Designing a nanobody against the small chain of bacterial ribulose bisphosphate carboxylase

Target sequence: MELRTVQQGTFAFLPPLTDEQIRDQLQWILDQGYVVSVEYTDDPSPRNLFWRMWGLPMFDVKDAAAVWLEFEACRKAFPDQYIKINGYDPIRQGQAVSFVAHWPDAGR

Starting nanobody, numbered sequentially along the chain: QVQLQESGGGLVQPGGSLRLSCAASGFTFSTSWMSWVRQAPGEGREWVSTILPGGGSKYYADSVKGRFTIARDNVKNTLYLLMDSLKSDDTAVYYCARVDASRGIFVYWGQGTQVTVSS

A model of the two together, with the target as the first chain:
């Protein structure tokens, strides 16, 4: 199988996630027992391996509302950047999920 | 080794229906964002639909909204596309794709299954 990249930007193929859809994904991540972290960048290039961490990974947070508040705070602070939500699986000791939940609306 | 194998394509009349299937192996299907992408003769690839791992969230391109339904079976590691009210513009090779949702790109594809809507 050959790896292919769609040449329409980072999320040109998806409409923006609604707040409810992001909350649903956060709840699902927590239900899997994953640890949530939030990262942001102004450079969404696939080659950029170094997104900045918003605070620390939420190792002891199991409340979806608390996780949502941290994401919302990041989005308020950096509305013109890309914001990624990660789920770390502490049993397998690796990142199990990762998705961009916010991207700039204008002039991207 | 990641494997995606599409099936279920064929020749149908306008207004007809088809169900595409994609058997997945070599990765954790239940936590993956999965998509259908199609390519018509002489054209670039067009995103069709995406299904998220949690909550059953589903997204569709405007060109197929209301006519196509994406579904997944996490027990059988199988992705589906139910296509109704098919039009000649739906003629394409349909690919099952795994999405890297942190990069917003398609990272693995199957070999595709041909759908032909005769006019």
């Amino acid at each position: 199988m050959e790896l292919r990249t769609v040449q329409q930007g980072t999320f040109a193929f998806l409409p923006p996630l609604t707040d409810e859809q992001i909350r649903d994904q956060l709840q699902w991540i927590l239900d899997q027992g994953y640890v949530v972290s939030v990262e942001y960048t102004d450079d969404p290039s696939p080659r950029n391996l170094f997104w900045r961490m918003w605070g620390l990974p939420m190792f002891d947070v199991k409340d979806a509302a608390a996780v949502w508040l941290e994401f919302e705070a990041c989005r308020k602070a950096f509305p013109d950047q890309y914001i990624k939500i990660n789920g770390y699986d502490p049993i397998r000791q690796g990142q199990a999920v990762s998705f961009v939940a916010h991207w700039p609306d204008a002039g991207r | 080794q990641v494997q995606l194998q599409e099936s279920g394509g064929g020749l149908v009349q306008p207004g007809g229906s088809l169900r595409l299937s994609c058997a997945a192996s070599g990765f954790t299907f239940s936590t993956s964002w999965m998509s259908w992408v199609r390519q018509a003769p002489g054209e670039g690839r067009e995103w069709v639909s995406t299904i998220l791992p949690g909550g059953g969230s589903k997204y569709y391109a405007d060109s197929v909204k209301g006519r196509f339904t994406i579904a997944r079976d996490n027990v059988k590691n199988t992705l589906y596309l139910l296509m109704d009210s098919l039009k000649s513009d739906d003629t394409a090779v349909y690919y099952c794709a795994r999405v890297d949702a942190s990069r917003g790109i398609f990272v693995y594809w199957g070999q595709g299954t041909q759908v032909t809507v005769s006019s």

Every structure and binding effect described here is inferred by computation, not measured.

1. The first candidate makes three nanobody mutations: W to Y at position 33, R to S at 103 and G to P at 104. It scores far below the starting design, which remains the baseline. Originally, W33 rests against target L14 and F99, and R103 against target P46. The model cannot place the mutant reliably, so no contacts explain the drop.

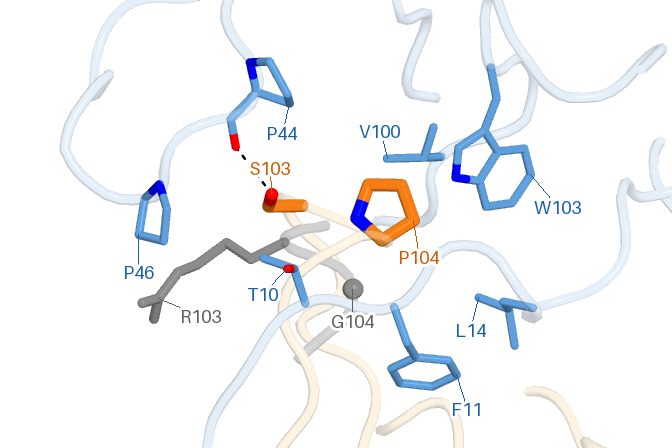
G to P at 104 and R to S at 103 (old side chains gray, new orange), with target T10, F11 and P46 in blue. Throughout, dashed lines are the polar contacts of just the one model drawn; the text counts only contacts that most of the models share.

2. With P to L at position 53, in CDR2, predicted binding is improved. Proline touches only target W28, whereas leucine also reaches target Q25 and V97 and makes a backbone hydrogen bond to Q25. The pose shifts, and the longer nonpolar side chain probably fills this largely hydrophobic patch better. This becomes the baseline.

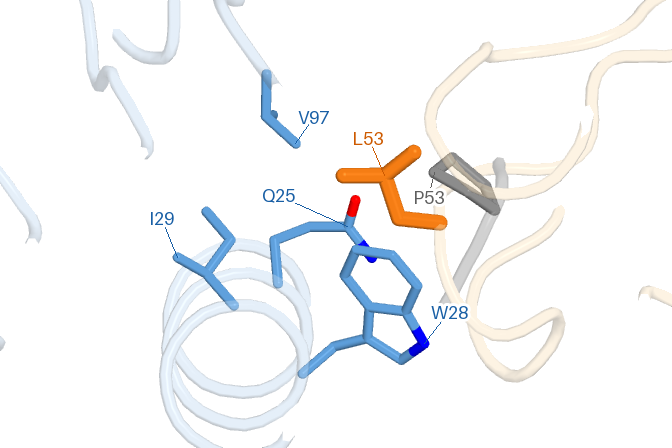
P to L at position 53, with target Q25, W28, I29 and V97.

3. Pairing T to N at position 31 with I to E at 105 is computed to be favorable. N31 trades threonine's contact with target W28 and hydrogen bond to the target A96 backbone for a hydrogen bond to target Y34. E105 meets target Q8, and nanobody W33 gains a hydrogen bond to target Q25. Either mutation could be responsible, and both carry forward.

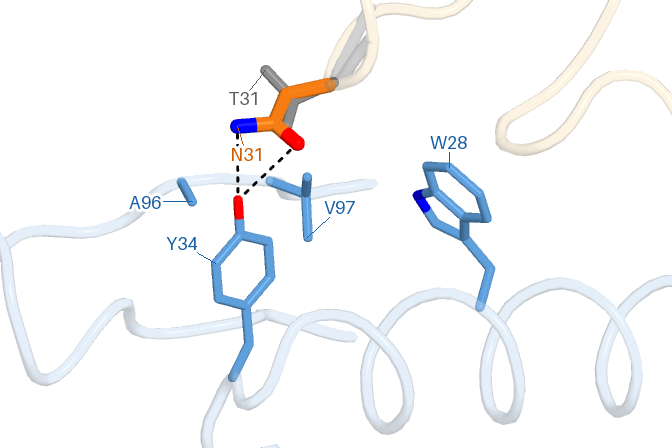
T to N at position 31, with target W28, Y34, A96 and V97.

4. Next come N to L at position 31 and F to Y at 106, and predicted binding is reduced. Leucine still lies against target Y34 but lacks the amide that hydrogen-bonds to it. Y106 keeps target F13 and loses target V6. Either loss may matter.

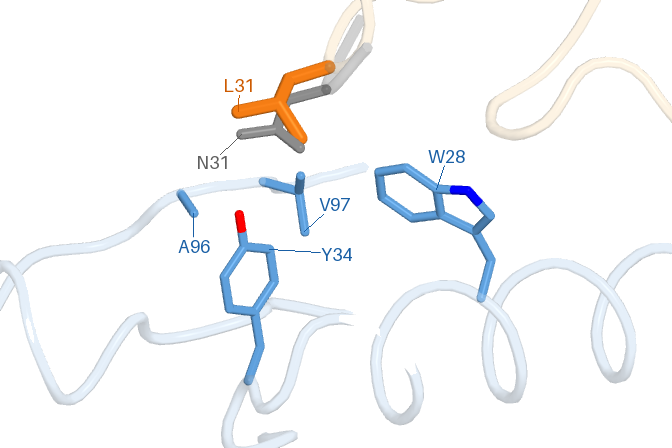
N to L at position 31, beside target W28, Y34 and V97.

5. This candidate combines N to T at position 31, G to E at 104 and E to I at 105, and scores far below the baseline. It undoes candidate 3, giving up the hydrogen bond to target Y34. It also presses a charged glutamate against target F11 and F13, plausibly an added cost.

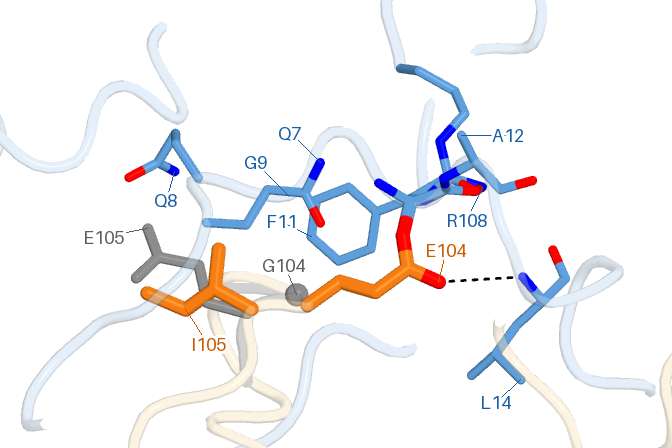
G to E at 104 and E to I at 105, with target Q7, Q8 and F11.

6. Mutating N to M at position 31 and A to K at 101 makes the nanobody much less likely to bind, by the model. M31 drops the hydrogen bond to target Y34. K101 stays against target F99 but loses the backbone pairing with target V100, perhaps because a long, charged side chain fits poorly there.

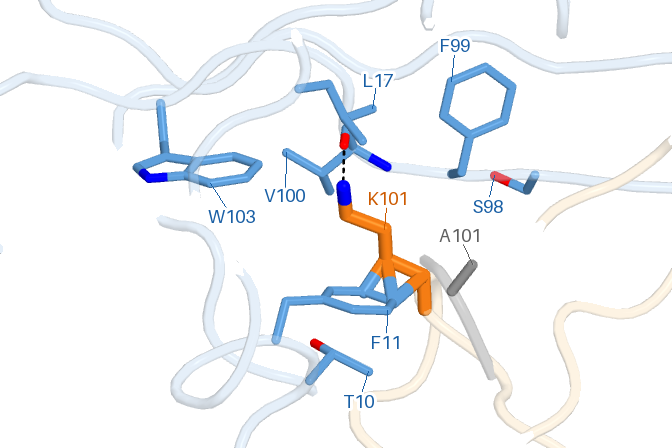
A to K at position 101, with target S98, F99 and V100.

7. After S to F at position 30 and S to I at 102, predicted binding is essentially unchanged. F30 leans on target W28, which serine only grazes, and I102 reaches target V100 as well as S98. The added contact brings no clear benefit, so neither mutation is kept.

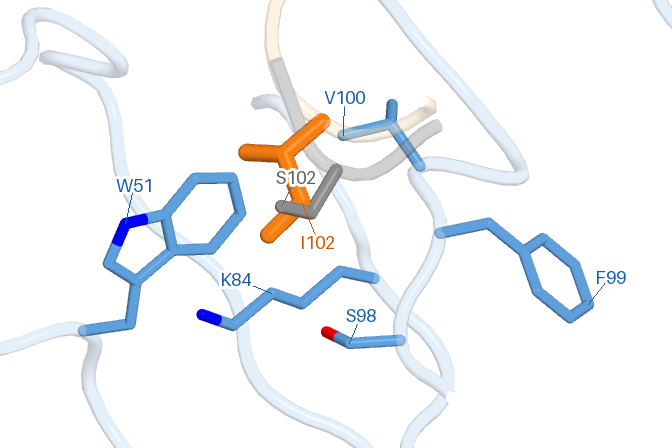
S to I at position 102, near target K84, S98 and V100.

8. Together, S to R at position 57, R to Q at 103 and F to M at 106 are computed to be strongly unfavorable. R57 replaces serine's hydrogen bond to target D24 with salt bridges to target E20 and D24. Q103 keeps target P46, while M106 loses target V6. Salt bridges must compete with water, so they may offer little here, though the cause is unresolved.

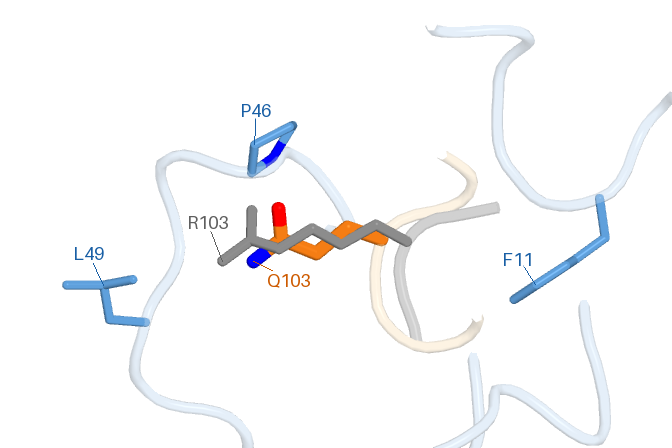
R to Q at position 103, with target F11, P46 and L49.

9. The candidate with S to M at position 30, Y to E at 59 and R to I at 103 scores above the baseline and replaces it. M30 settles against target W28, a natural partner for methionine. E59 preserves tyrosine's contacts with target L14 and P15 and its hydrogen bond to target Q21. I103 gives target P46 a nonpolar neighbor. No single mutation can claim the gain.

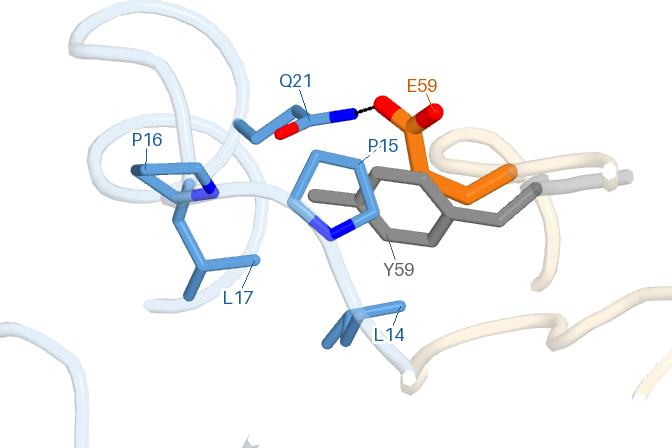
Y to E at position 59, with target L14, P15 and Q21.

10. With L to I at position 52 and V to I at 99, predicted binding is sharply reduced. I52 still touches target Q25, while I99 newly reaches target F13 and L14. The pose moves, costing nanobody W33 its hydrogen bond to target Q25 and nanobody W47 its contact with target L14. Even conservative changes in shape seem able to disturb the fit.

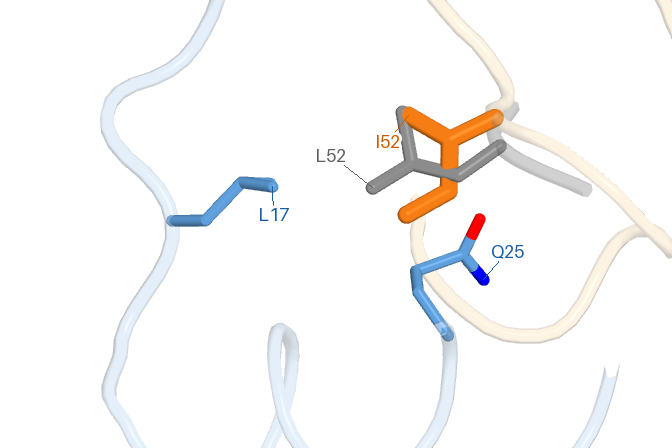
L to I at position 52, beside target L17 and Q25.

11. Changing T to G at position 50, K to A at 58 and S to F at 102 scores far below the baseline. The first two positions lose only glancing contacts, but F102 forfeits serine's backbone hydrogen bond with target S98. The nanobody shifts, and its S57 no longer bonds to target D24. The ring may be hard to accommodate beside the target strand.

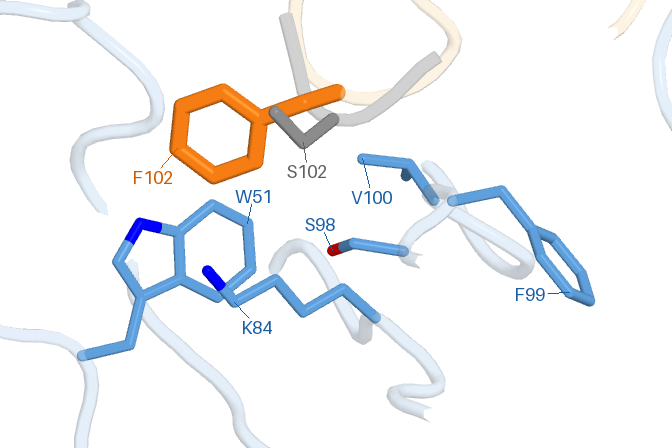
S to F at position 102, with target K84, S98 and F99.

12. A lone mutation, M to V at position 30, scores about level with the baseline, which keeps methionine. The shorter valine only brushes target W28, suggesting that close packing from this position contributes little.

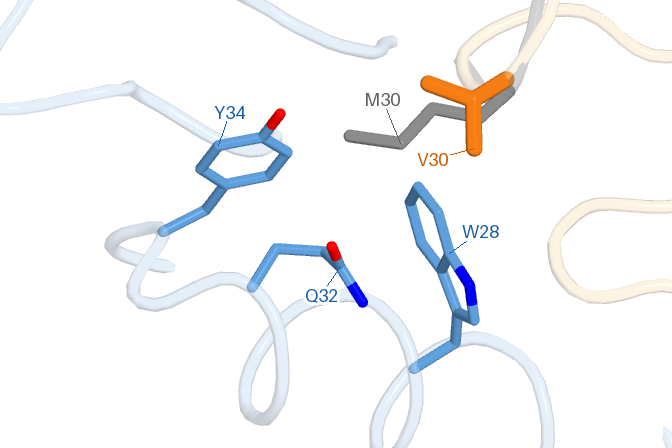
M to V at position 30, with target W28, Q32 and Y34.

13. Introducing L to F at position 53 and A to W at 101 is computed to be highly unfavorable. F53 exchanges target I29 for target F99. W101 reaches target F11 but loses the backbone hydrogen bond with target V100. The pose shifts, possibly to make room for the larger rings.

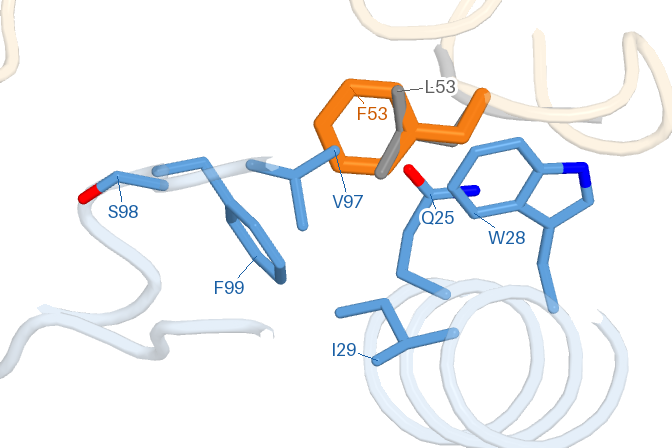
L to F at position 53, among target W28, I29, V97 and F99.

14. With G to W at position 54 and S to R at 57, the model finds binding much less likely. W54 lies against target W28, and R57 again forms salt bridges with target E20 and D24. Meanwhile, nanobody N31 loses target A96 and nanobody E59 loses target P15. Both candidates containing R57 fare badly, although neither tests it alone.

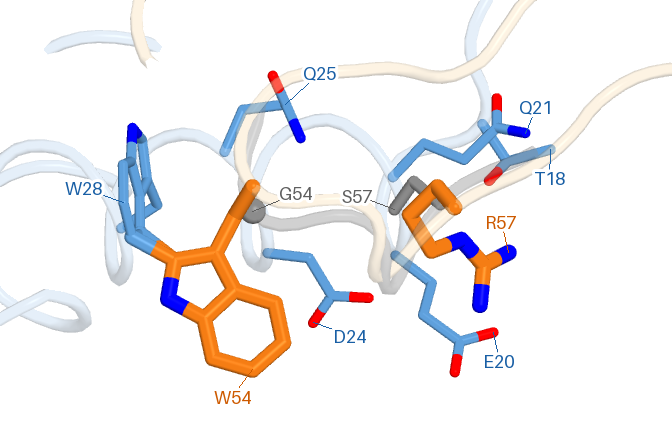
S to R at 57 and G to W at 54, with target E20, D24 and W28.

15. Here the mutations are M to S at position 30 and L to Q at 53, and predicted binding is greatly reduced. S30 hardly reaches target W28. Q53 retains the backbone hydrogen bond to target Q25 but loses target I29 and V97. Since position 30 appears tolerant, the lost hydrophobic packing at 53 is the likelier cause.

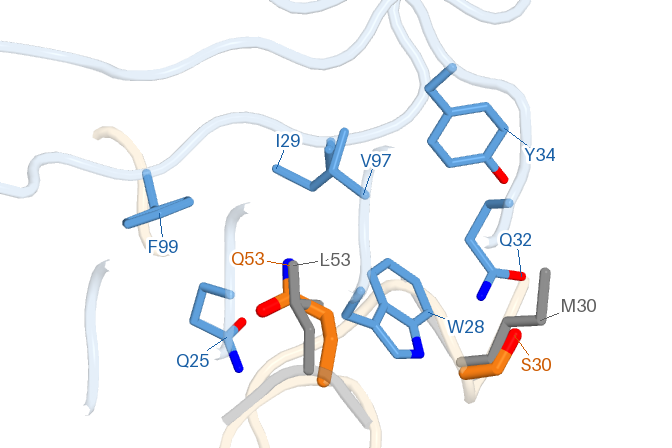
L to Q at 53 and M to S at 30, with target Q25, W28, I29 and V97.

16. On its own, A to V at position 101 scores far below the baseline. Valine keeps both the contact with target F99 and the backbone bond to target V100. It also touches target S98, which nanobody S102 no longer packs against. These modest changes do not fully explain the drop, but the branched side chain may crowd the strand.

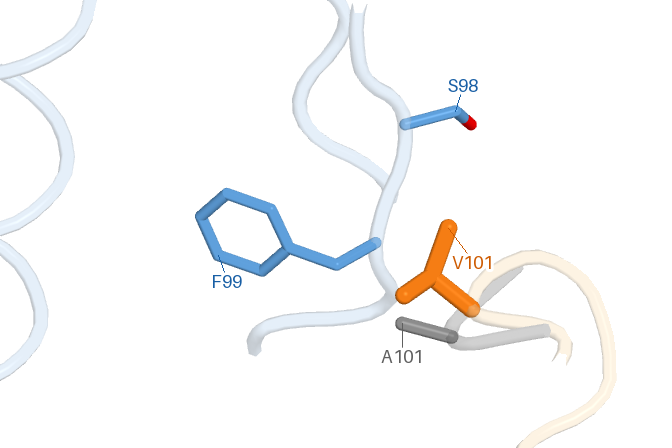
A to V at position 101, with target S98 and F99.

17. Combining E to R at position 59 with F to N at 106 is computed to be unfavorable. R59 hydrogen-bonds to the backbone of target P15 and P16, but gives up target L14 and the hydrogen bond to target Q21. N106 still meets target F13, though a small amide probably suits that ring less well than phenylalanine does.

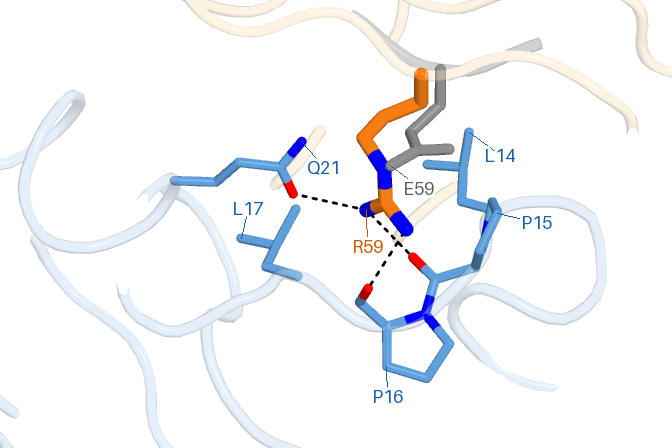
E to R at position 59, with target L14, P15, P16 and Q21.

The best design is candidate 9, which scores far above the start and has a confidently predicted interface. Its new residues are M30, N31, L53, E59, I103 and E105.

Final sequence: QVQLQESGGGLVQPGGSLRLSCAASGFTFMNSWMSWVRQAPGEGREWVSTILLGGGSKEYADSVKGRFTIARDNVKNTLYLLMDSLKSDDTAVYYCARVDASIGEFVYWGQGTQVTVSS

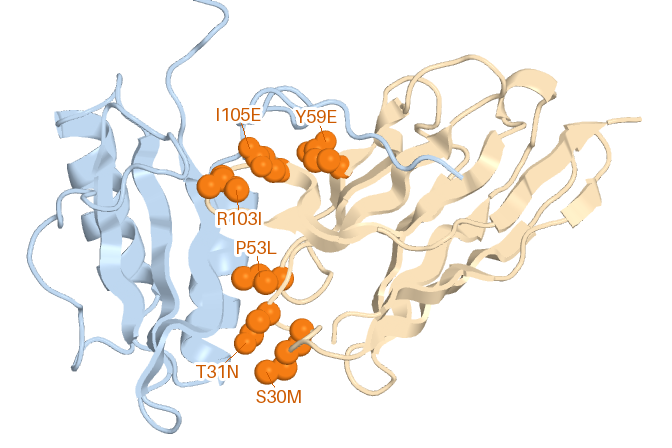
The final complex, with the target pale blue, the nanobody pale orange and side chains that differ from the start as orange spheres.

What does this target want from a binder? The predictions favor a medium-sized hydrophobic side chain at nanobody position 53, where leucine spans target W28, I29 and V97. They also favor a small residue at 101, where alanine joins its neighbor S102 in pairing with the backbone of the target strand from S98 to V100. Positions 53 and 101 have the clearest evidence, each from a single mutation.

Around them, the favored design keeps aromatic W33, W47 and F106 over the patch formed by target F13, L14 and F99. Its polar N31, S57 and E59 hydrogen-bond to target Y34, D24 and Q21, respectively. Position 30 appears to accept varied side chains.

The predictions argue against enlarging nanobody A101, even to valine. More tentatively, because these mutations come in combinations, they disfavor glutamine or phenylalanine at 53, nonpolar residues at 31, arginine at 57, and replacing F106. Extra contacts tend to bring no predicted gain when they come at the expense of existing packing and hydrogen bonds.